Fitting a minibinder to the Prp protease

The surface in question is a mostly helical face of Prp, a ribosomal processing cysteine protease from Natranaerobius. It mixes small and hydrophobic side chains with polar ones, and has loops at its edge.

Target, possibly one domain of the protein: MIQVEVYRKKGKICGFKVEGHADYAREGEDIVCAAISALSLTGVFASEKLCNLSKQITQPEEGLLSLEMPTGLDEQQQQTYEIILETVIIGIYETAKNYPDYINIEDEGGEYSWN

Starting binder, 94 residues: SSVKKVLKKRLKEVKEFVEDTFGDEENVAAAKVFLGASFILAVVELAASGVSDSELLSFSGGSFKDFLLNIFKKIIKAKSIDEAFDLIKEEIDS

Here is the predicted structure of the unmutated complex.
């Protein structure tokens, strides 16, 4: 099962952590693992390019990947980072909706709302 | 195949949404992220809709992870939304 933790401050997303394996199918044939890996890495690479950040932890050890908003971003960089995180987390939630037995999402401290 | 047709239709819809939402070159980086994430979701939705895993795997060349990451790598290198769209479309047709 993939474990996802979503971090929020005052309702705004500020990071997430992904760990584990879906075990939906074997490696390379597992659409659930592939989707979560691609979405998570999209978030890491986009934040590096768009917010001019040095390399973050991008290769999960044993299926671990985390992304947290750094300090020191200007207002535009912070807004861009939040859009990236929100886009990735929406993708993870939609994947979990389609494969609920394979992904667990913990999103304490905030309410996920897409109004 | 029907997989290619469905994904190309979805890609066109996503491109139109991205162009309407972001519009200008100043938002290209954010628009590429939305385009990439939306396409990944389209693949997930197609898989959940009852297309066999074997048909979808054949389309992806035997590895969903490699297919999705290859698309993402191409999108990151694209200099415009039109280029990103064309690179994804080319990957669907391959």

All structures and binding changes here are computed predictions, and none is confirmed by measurement. Every swap is in the binder, and each mutant is built on and compared with the best design so far, the incumbent. The first incumbent is the starting binder, which has no reliable modelled position on the target.

1. What does p.Ala29Met/p.Ser63Asp/p.Phe64Met/p.Phe72Asn do to the strength of the complex? Result: it strengthens it greatly in the prediction, and becomes the incumbent. The binder now docks. Met29 lies against target Ala46 and Lys49, and Asn72 hydrogen-bonds to target Thr42. Met64 rests on target Ile31 and makes a backbone-to-backbone hydrogen bond with target Gly28, which Asp63 grazes. With four swaps at once, none can take the credit.

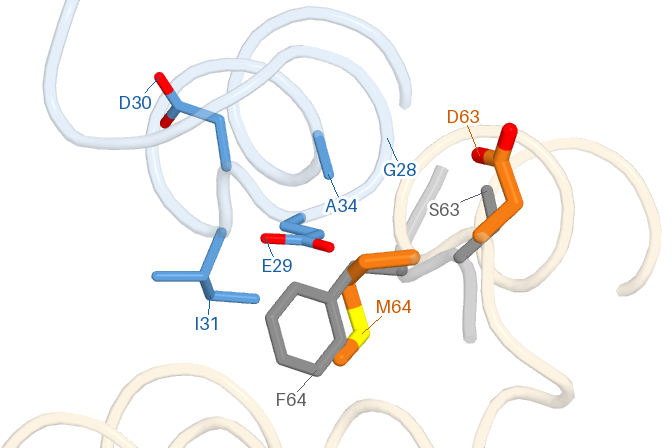
The p.Phe64Met and p.Ser63Asp swaps near target Gly28 and Ile31, with old side chains gray, new ones orange and target residues blue. Dashes in these pictures mark polar contacts in a single prediction; a bond that most other predictions lack is treated as absent in the text.

2. How would p.Asp53Glu change the interaction with the target? Result: it likely wouldn't, so the incumbent stays. Binder Asp53, in helix 3, has no lasting target contact. Glutamate keeps the charge and reaches just far enough to brush target Tyr24, apparently too lightly to matter.

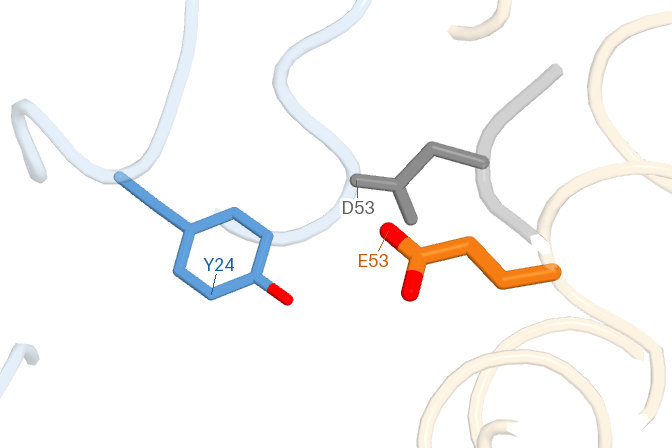
The p.Asp53Glu swap beside target Tyr24.

3. Is p.Phe34Ile/p.Ile40Ala likely to gain or lose affinity? Result: it is predicted to lose a great deal, and is dropped. In the incumbent's helix 2, Phe34 leans on target Thr87, while Ile40 covers target Ala35, Ala38 and Leu39. The mutant no longer docks reliably. Alanine may leave that hydrophobic patch underfilled, though either swap could contribute.

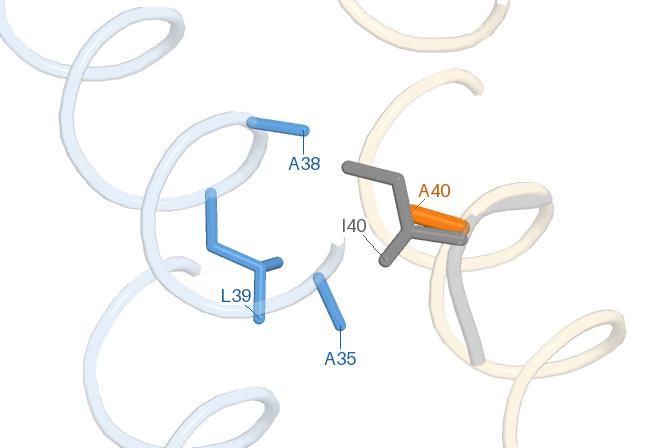
The p.Ile40Ala swap with target Ala35, Ala38 and Leu39.

4. What does p.Ile40Val/p.Glu45Asn do to the complex? Result: it makes the modelled complex much stronger, and takes over as incumbent. Val40 gives up target Ala38 but keeps Ala35 and Leu39. Where binder Glu45 only skimmed target Asn98, Asn45 hydrogen-bonds to it, and binder Val33 gains target Thr42. A short, neutral amide plausibly suits another amide, but the two swaps are not tested separately.

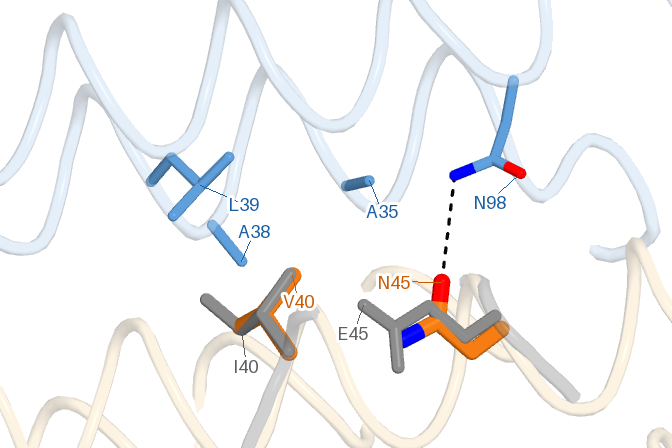
The p.Ile40Val and p.Glu45Asn swaps with target Ala35, Leu39 and Asn98.

5. How would p.Glu26Leu change the interaction? Result: no real change is predicted, and the incumbent stands. Either side chain in this binder loop just grazes target Gln76. Trading a charge for a hydrocarbon seems to matter little so near the rim.

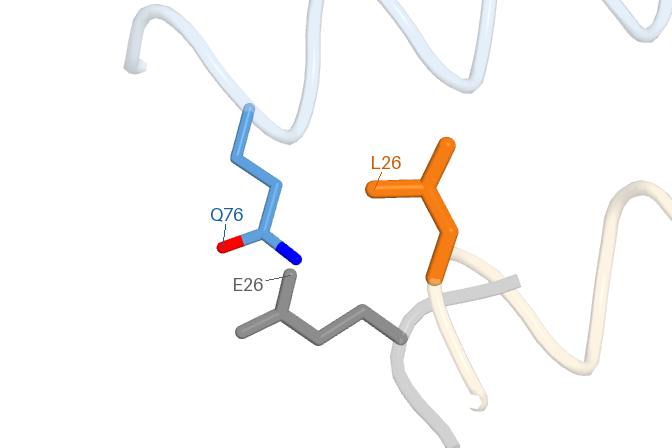
The p.Glu26Leu swap beside target Gln76.

6. Should p.Leu57Phe gain or lose affinity? Result: it is likely to lose affinity, and is set aside. Both side chains, in binder helix 3, lie against target Glu29, so the contacts don't explain the loss. A rigid ring may fit this loop less comfortably than leucine.

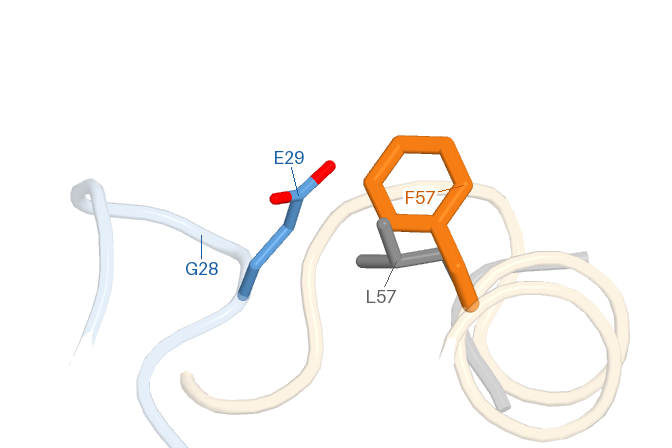
The p.Leu57Phe swap near target Gly28 and Glu29.

7. What does p.Phe34Val/p.Val40Thr do to binding strength? Result: nothing notable in the prediction, so the incumbent remains. Thr40, shaped much like valine, still covers target Ala35 and Leu39, while Val34 hardly reaches target Thr87. Binder Asn72 gains packing on target Thr42, and binder Val44 loses target Thr95 and Asn98. The ring at 34 looks dispensable here, which points suspicion toward Ala40 in mutant 3.

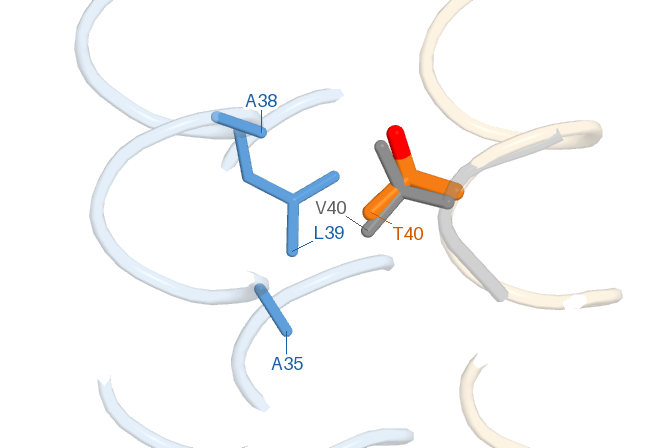
The p.Val40Thr swap with target Ala35, Ala38 and Leu39.

8. How would p.Glu26Gln/p.Ala48Glu/p.Met64Glu/p.Lys65Arg change the interaction? Result: it would be expected to weaken it severely, and is discarded. In the incumbent, Ala48 touches target Asn98 and makes a backbone hydrogen bond to target Tyr99, Met64 bonds to target Gly28, and Lys65 lies on target Ala34 and Ser37. The mutant has no dependable pose. Glu64 might be repelled by target Glu29 and Asp30, and Glu48 might crowd its site, but neither is isolated.

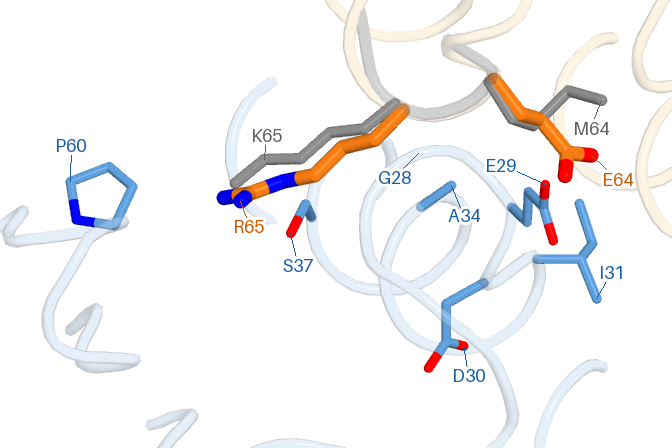
The p.Lys65Arg and p.Met64Glu swaps, laid onto the earlier design's pose, near target Gly28, Glu29, Asp30, Ala34 and Ser37.

9. Is p.Leu87Val likely to gain or lose affinity? Result: likely neither, and the incumbent holds. This position in binder helix 5 makes no steady target contact with either side chain, so the interface presumably never feels the change.

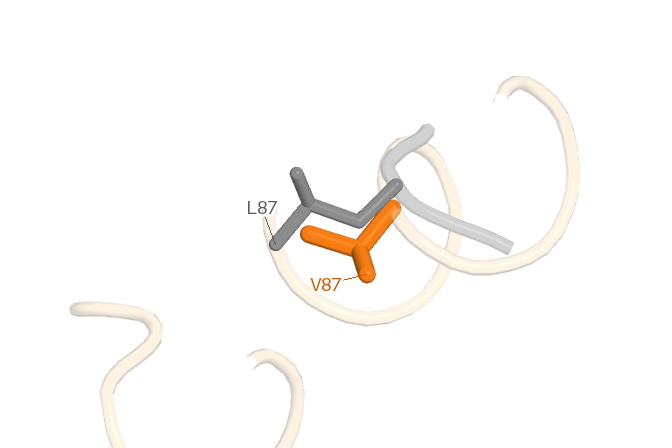
The p.Leu87Val swap, with no target residue close enough to draw.

10. What does p.Val44Ile/p.Asn72Thr do to the complex? Result: it sharply weakens it in the model, and is rejected. Binder Val44 sits among target Ile31, Thr95, Asn98 and Tyr99; isoleucine loses the middle two and picks up Ala35. Thr72 lacks the hydrogen bond to target Thr42, merely brushing it, Ala38 and Phe45. Binder Ala47 also leaves target Ile31, and binder Lys65 leaves target Ser37. The missing bond and the extra bulk are both plausible causes.

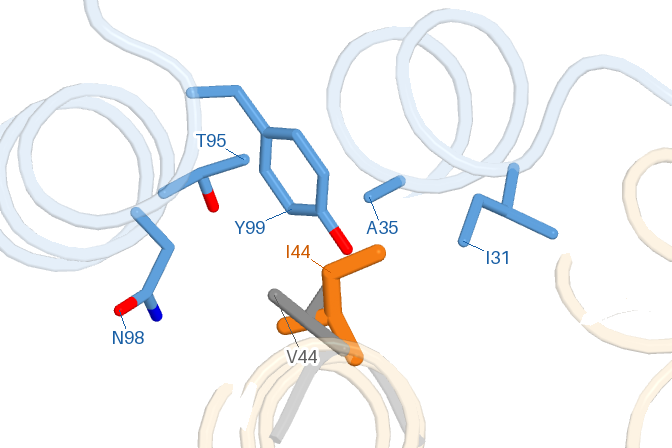
The p.Val44Ile swap among target Ile31, Ala35, Thr95, Asn98 and Tyr99.

11. How would p.Glu19Asp/p.Val44Ala change the interaction? Result: a large weakening is predicted, so the incumbent stays. Binder position 19 has no steady target contact either way. Ala44 loses all of valine's packing, leaving a backbone hydrogen bond to target Tyr99. Binder Val33 loses target Thr42, and new packing by binder Asn72 on that residue and binder Ile76 on target Lys49 doesn't compensate. The underfilled site at 44 is the likelier cause.

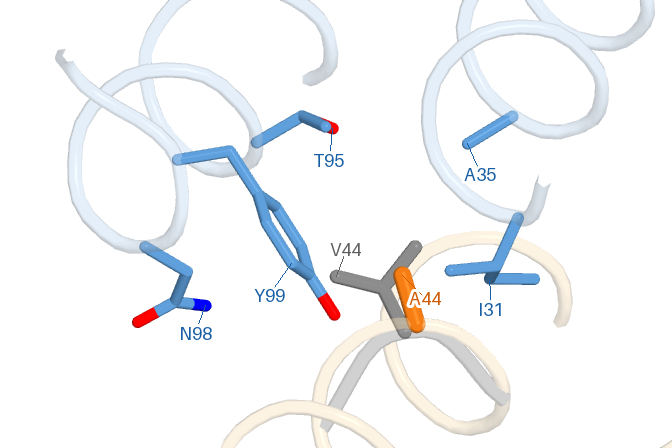
The p.Val44Ala swap among target Ile31, Thr95, Asn98 and Tyr99.

12. Does p.Phe34Trp/p.Ala47Leu stand to gain or lose affinity? Result: it is expected to lose heavily, and is dropped. Trp34 keeps target Thr87 and adds Trp114, while Leu47, like alanine, touches target Ile31. However, binder Val44 loses target Thr95, and binder Met64 loses its bond to target Gly28. The added bulk may lever the binder out of its seat.

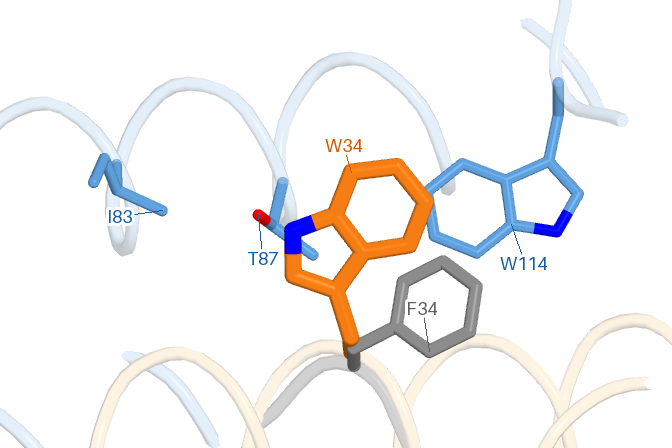
The p.Phe34Trp swap with target Ile83, Thr87 and Trp114.

13. What does p.Asp63Gly/p.Lys73Ile do to the complex? Result: it weakens the computed complex greatly, and is not kept. Binder position 63 still grazes target Gly28, and 73 still lies on target Phe45. Elsewhere, binder Leu68 and Leu69 both lose target Ala38, and binder Asn72 packs on target Thr42 as binder Val33 leaves it. Glycine could loosen the loop, or isoleucine could shift helix 4.

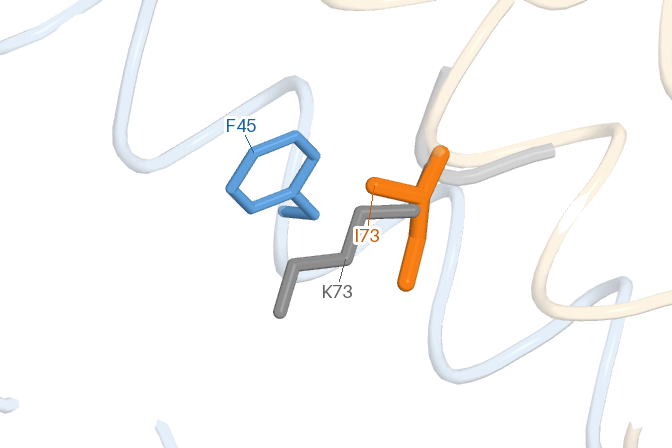
The p.Lys73Ile swap against target Phe45.

14. How would p.Leu68Val change the interaction? Result: it would weaken it substantially, by prediction, and the incumbent survives. Valine touches target Ala34 and Ala38 just as leucine does, but binder Val44 loses target Ile31, and binder Leu69 moves from target Ala38 to Phase-neighbouring Phe45. Leucine's longer reach may be what seats helix 4 over these small alanines.

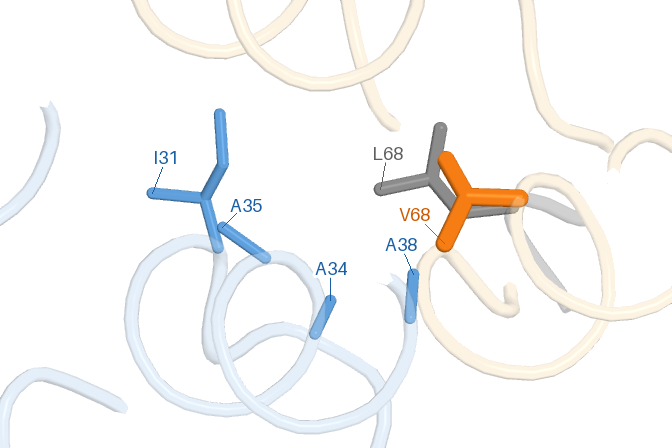
The p.Leu68Val swap near target Ile31, Ala34 and Ala38.

15. Is p.Leu69Val likely to gain or lose affinity? Result: it is likely to gain, and becomes the incumbent. Binder Leu69 touches target Ala38 and Leu41; valine keeps both and adds Ser37 and Phe45. Binder Asn72 gains packing on target Thr42, although binder Leu68 lets go of target Ala38. The shorter side chain probably lets helix 4 nestle against the target helix.

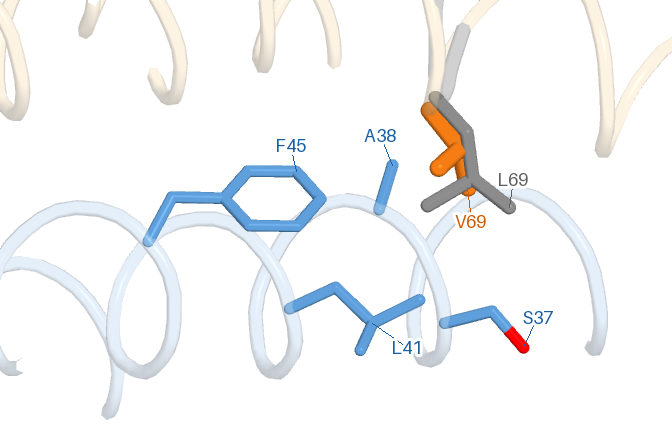
The p.Leu69Val swap with target Ser37, Ala38, Leu41 and Phe45.

16. What does p.Ala30Leu/p.Leu57Glu/p.Met64Phe/p.Ile76Glu do to the complex? Result: it badly weakens it in the prediction, and is discarded. No reliable pose remains. In the incumbent, Ala30 skims target Ile83 and Ile84, Leu57 lies on target Glu29, Met64 bonds to target Gly28, and Ile76 covers target Thr42, Phe45 and Ala46. The glutamates are natural suspects, one facing a like charge and the other a largely nonpolar patch, but the larger residues at 30 and 64 could also contribute.

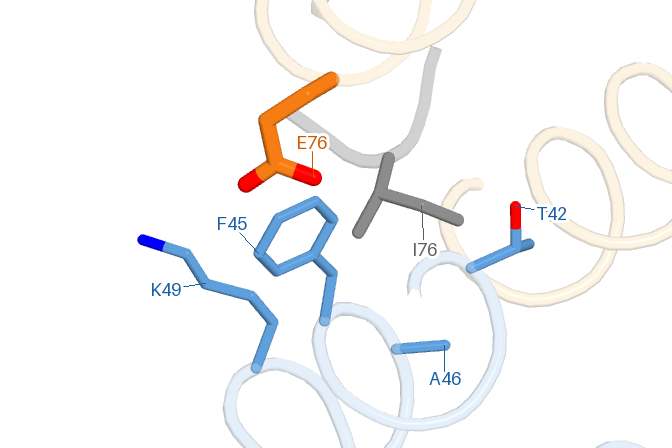
The p.Ile76Glu swap near target Thr42, Phe45, Ala46 and Lys49.

17. How would p.Ala30Ser/p.Asn45Thr/p.Leu57Ile/p.Leu68Ile change the interaction? Result: it would greatly weaken the modelled interaction, so the incumbent stays. Convincing docking disappears, and with it binder Asn45's hydrogen bond to target Asn98 and the leucines' packing on target Glu29 and Ala34. Isoleucine at 68 branches near the backbone, as valine does in mutant 14, which suggests a shared problem without proving one.

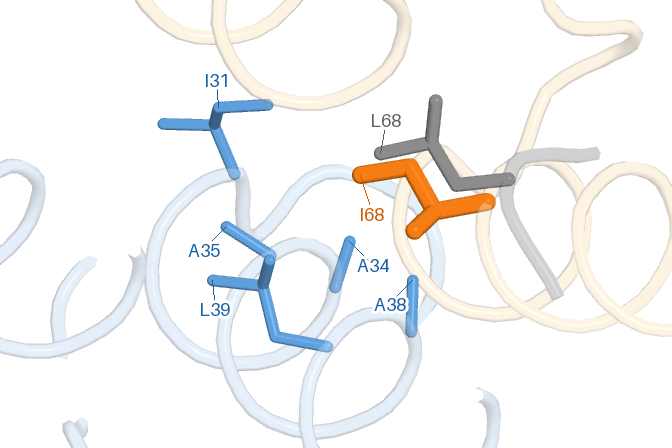
The p.Leu68Ile swap, laid onto the earlier design's pose, near target Ile31, Ala34 and Ala38.

18. Should p.Glu26Gln/p.Leu68Tyr gain or lose affinity? Result: a steep loss is predicted, and the mutant is rejected. It finds no trustworthy pose. Binder Glu26 scarcely touches target Gln76 and tolerates leucine, so tyrosine is the stronger suspect. Its ring may not fit where binder Leu68 meets target Ala34.

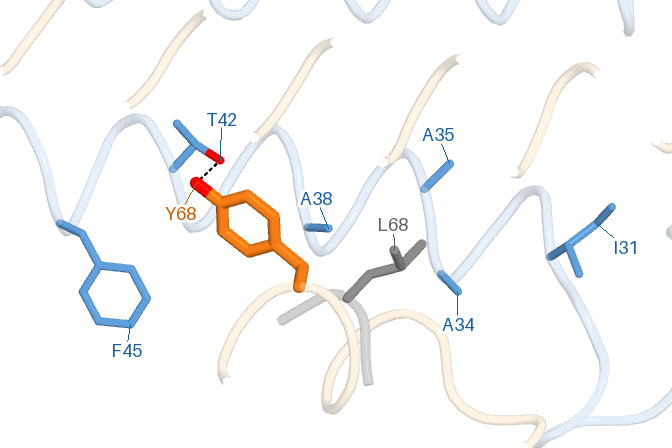
The p.Leu68Tyr swap near target Ala34, Ala38, Thr42 and Phe45.

19. What does p.Ala30Pro do to the strength of the complex? Result: nothing notable is predicted, and the incumbent stays. Binder Ala30 brushes target Ile83 and Ile84, whereas proline packs on target Thr80 and Ile83. Proline is probably tolerated because it sits early in helix 2, and its extra contact brings no evident benefit.

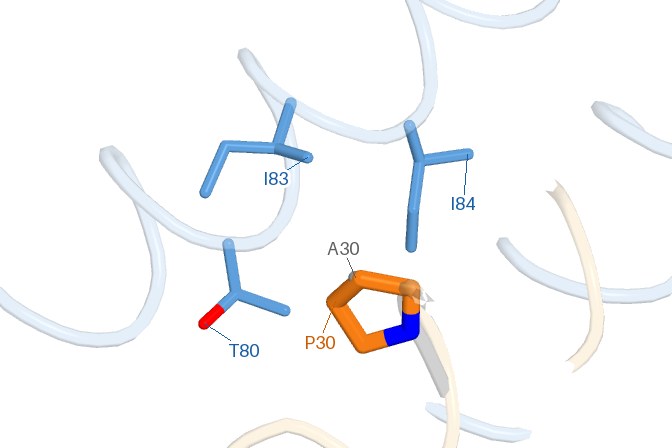
The p.Ala30Pro swap with target Thr80, Ile83 and Ile84.

The best design overall is mutant 15, which also carries the swaps of mutants 1 and 4. It docks confidently and is predicted to bind far better than the start.

Final binder: SSVKKVLKKRLKEVKEFVEDTFGDEENVMAAKVFLGASFVLAVVNLAASGVSDSELLSFSGGDMKDFLVNINKKIIKAKSIDEAFDLIKEEIDS

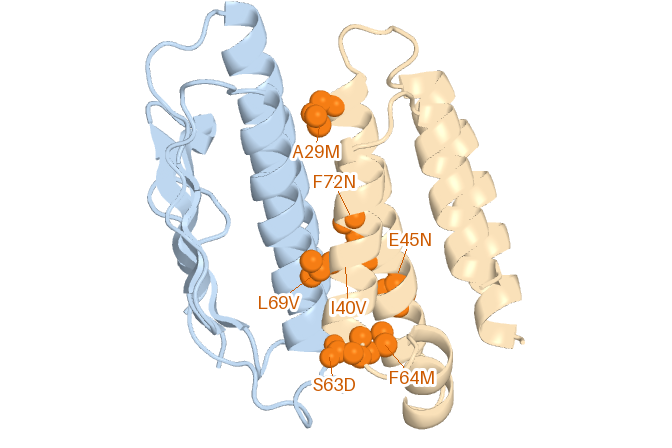
The whole final complex, with the target pale blue, the binder pale orange and side chains that differ from the start as orange spheres.

What does this target want? The predictions favor closely fitted, moderately sized hydrophobic side chains on binder helices 2 and 4. The clearest single-swap evidence is for leucine at 68, over target Ala34, and valine at 69, among target Ser37, Ala38, Leu41 and Phe45. They also favor valine at 44, against target Ile31, Thr95 and Asn98, a valine-sized residue at 40, on target Ala35 and Leu39, and leucine at 57, beside target Glu29. Binder Met29, Val33, Leu41 and Ile76 extend the packing.

Hydrogen bonds join binder Asn45 to target Asn98, binder Asn72 to target Thr42, and the backbone of binder Met64 to target Gly28. All three residues arrive alongside other swaps, so their individual worth is uncertain.

The predictions argue against valine at binder position 68 and phenylalanine at 57. Less certainly, they discourage other replacements at 68, resizing 44, alanine at 40, added bulk at 34 and 47, and glutamate at 48, 57, 64 or 76. The swaps tried alone at 26, 30, 53 and 87 change little. On this surface, fit appears to matter more than size.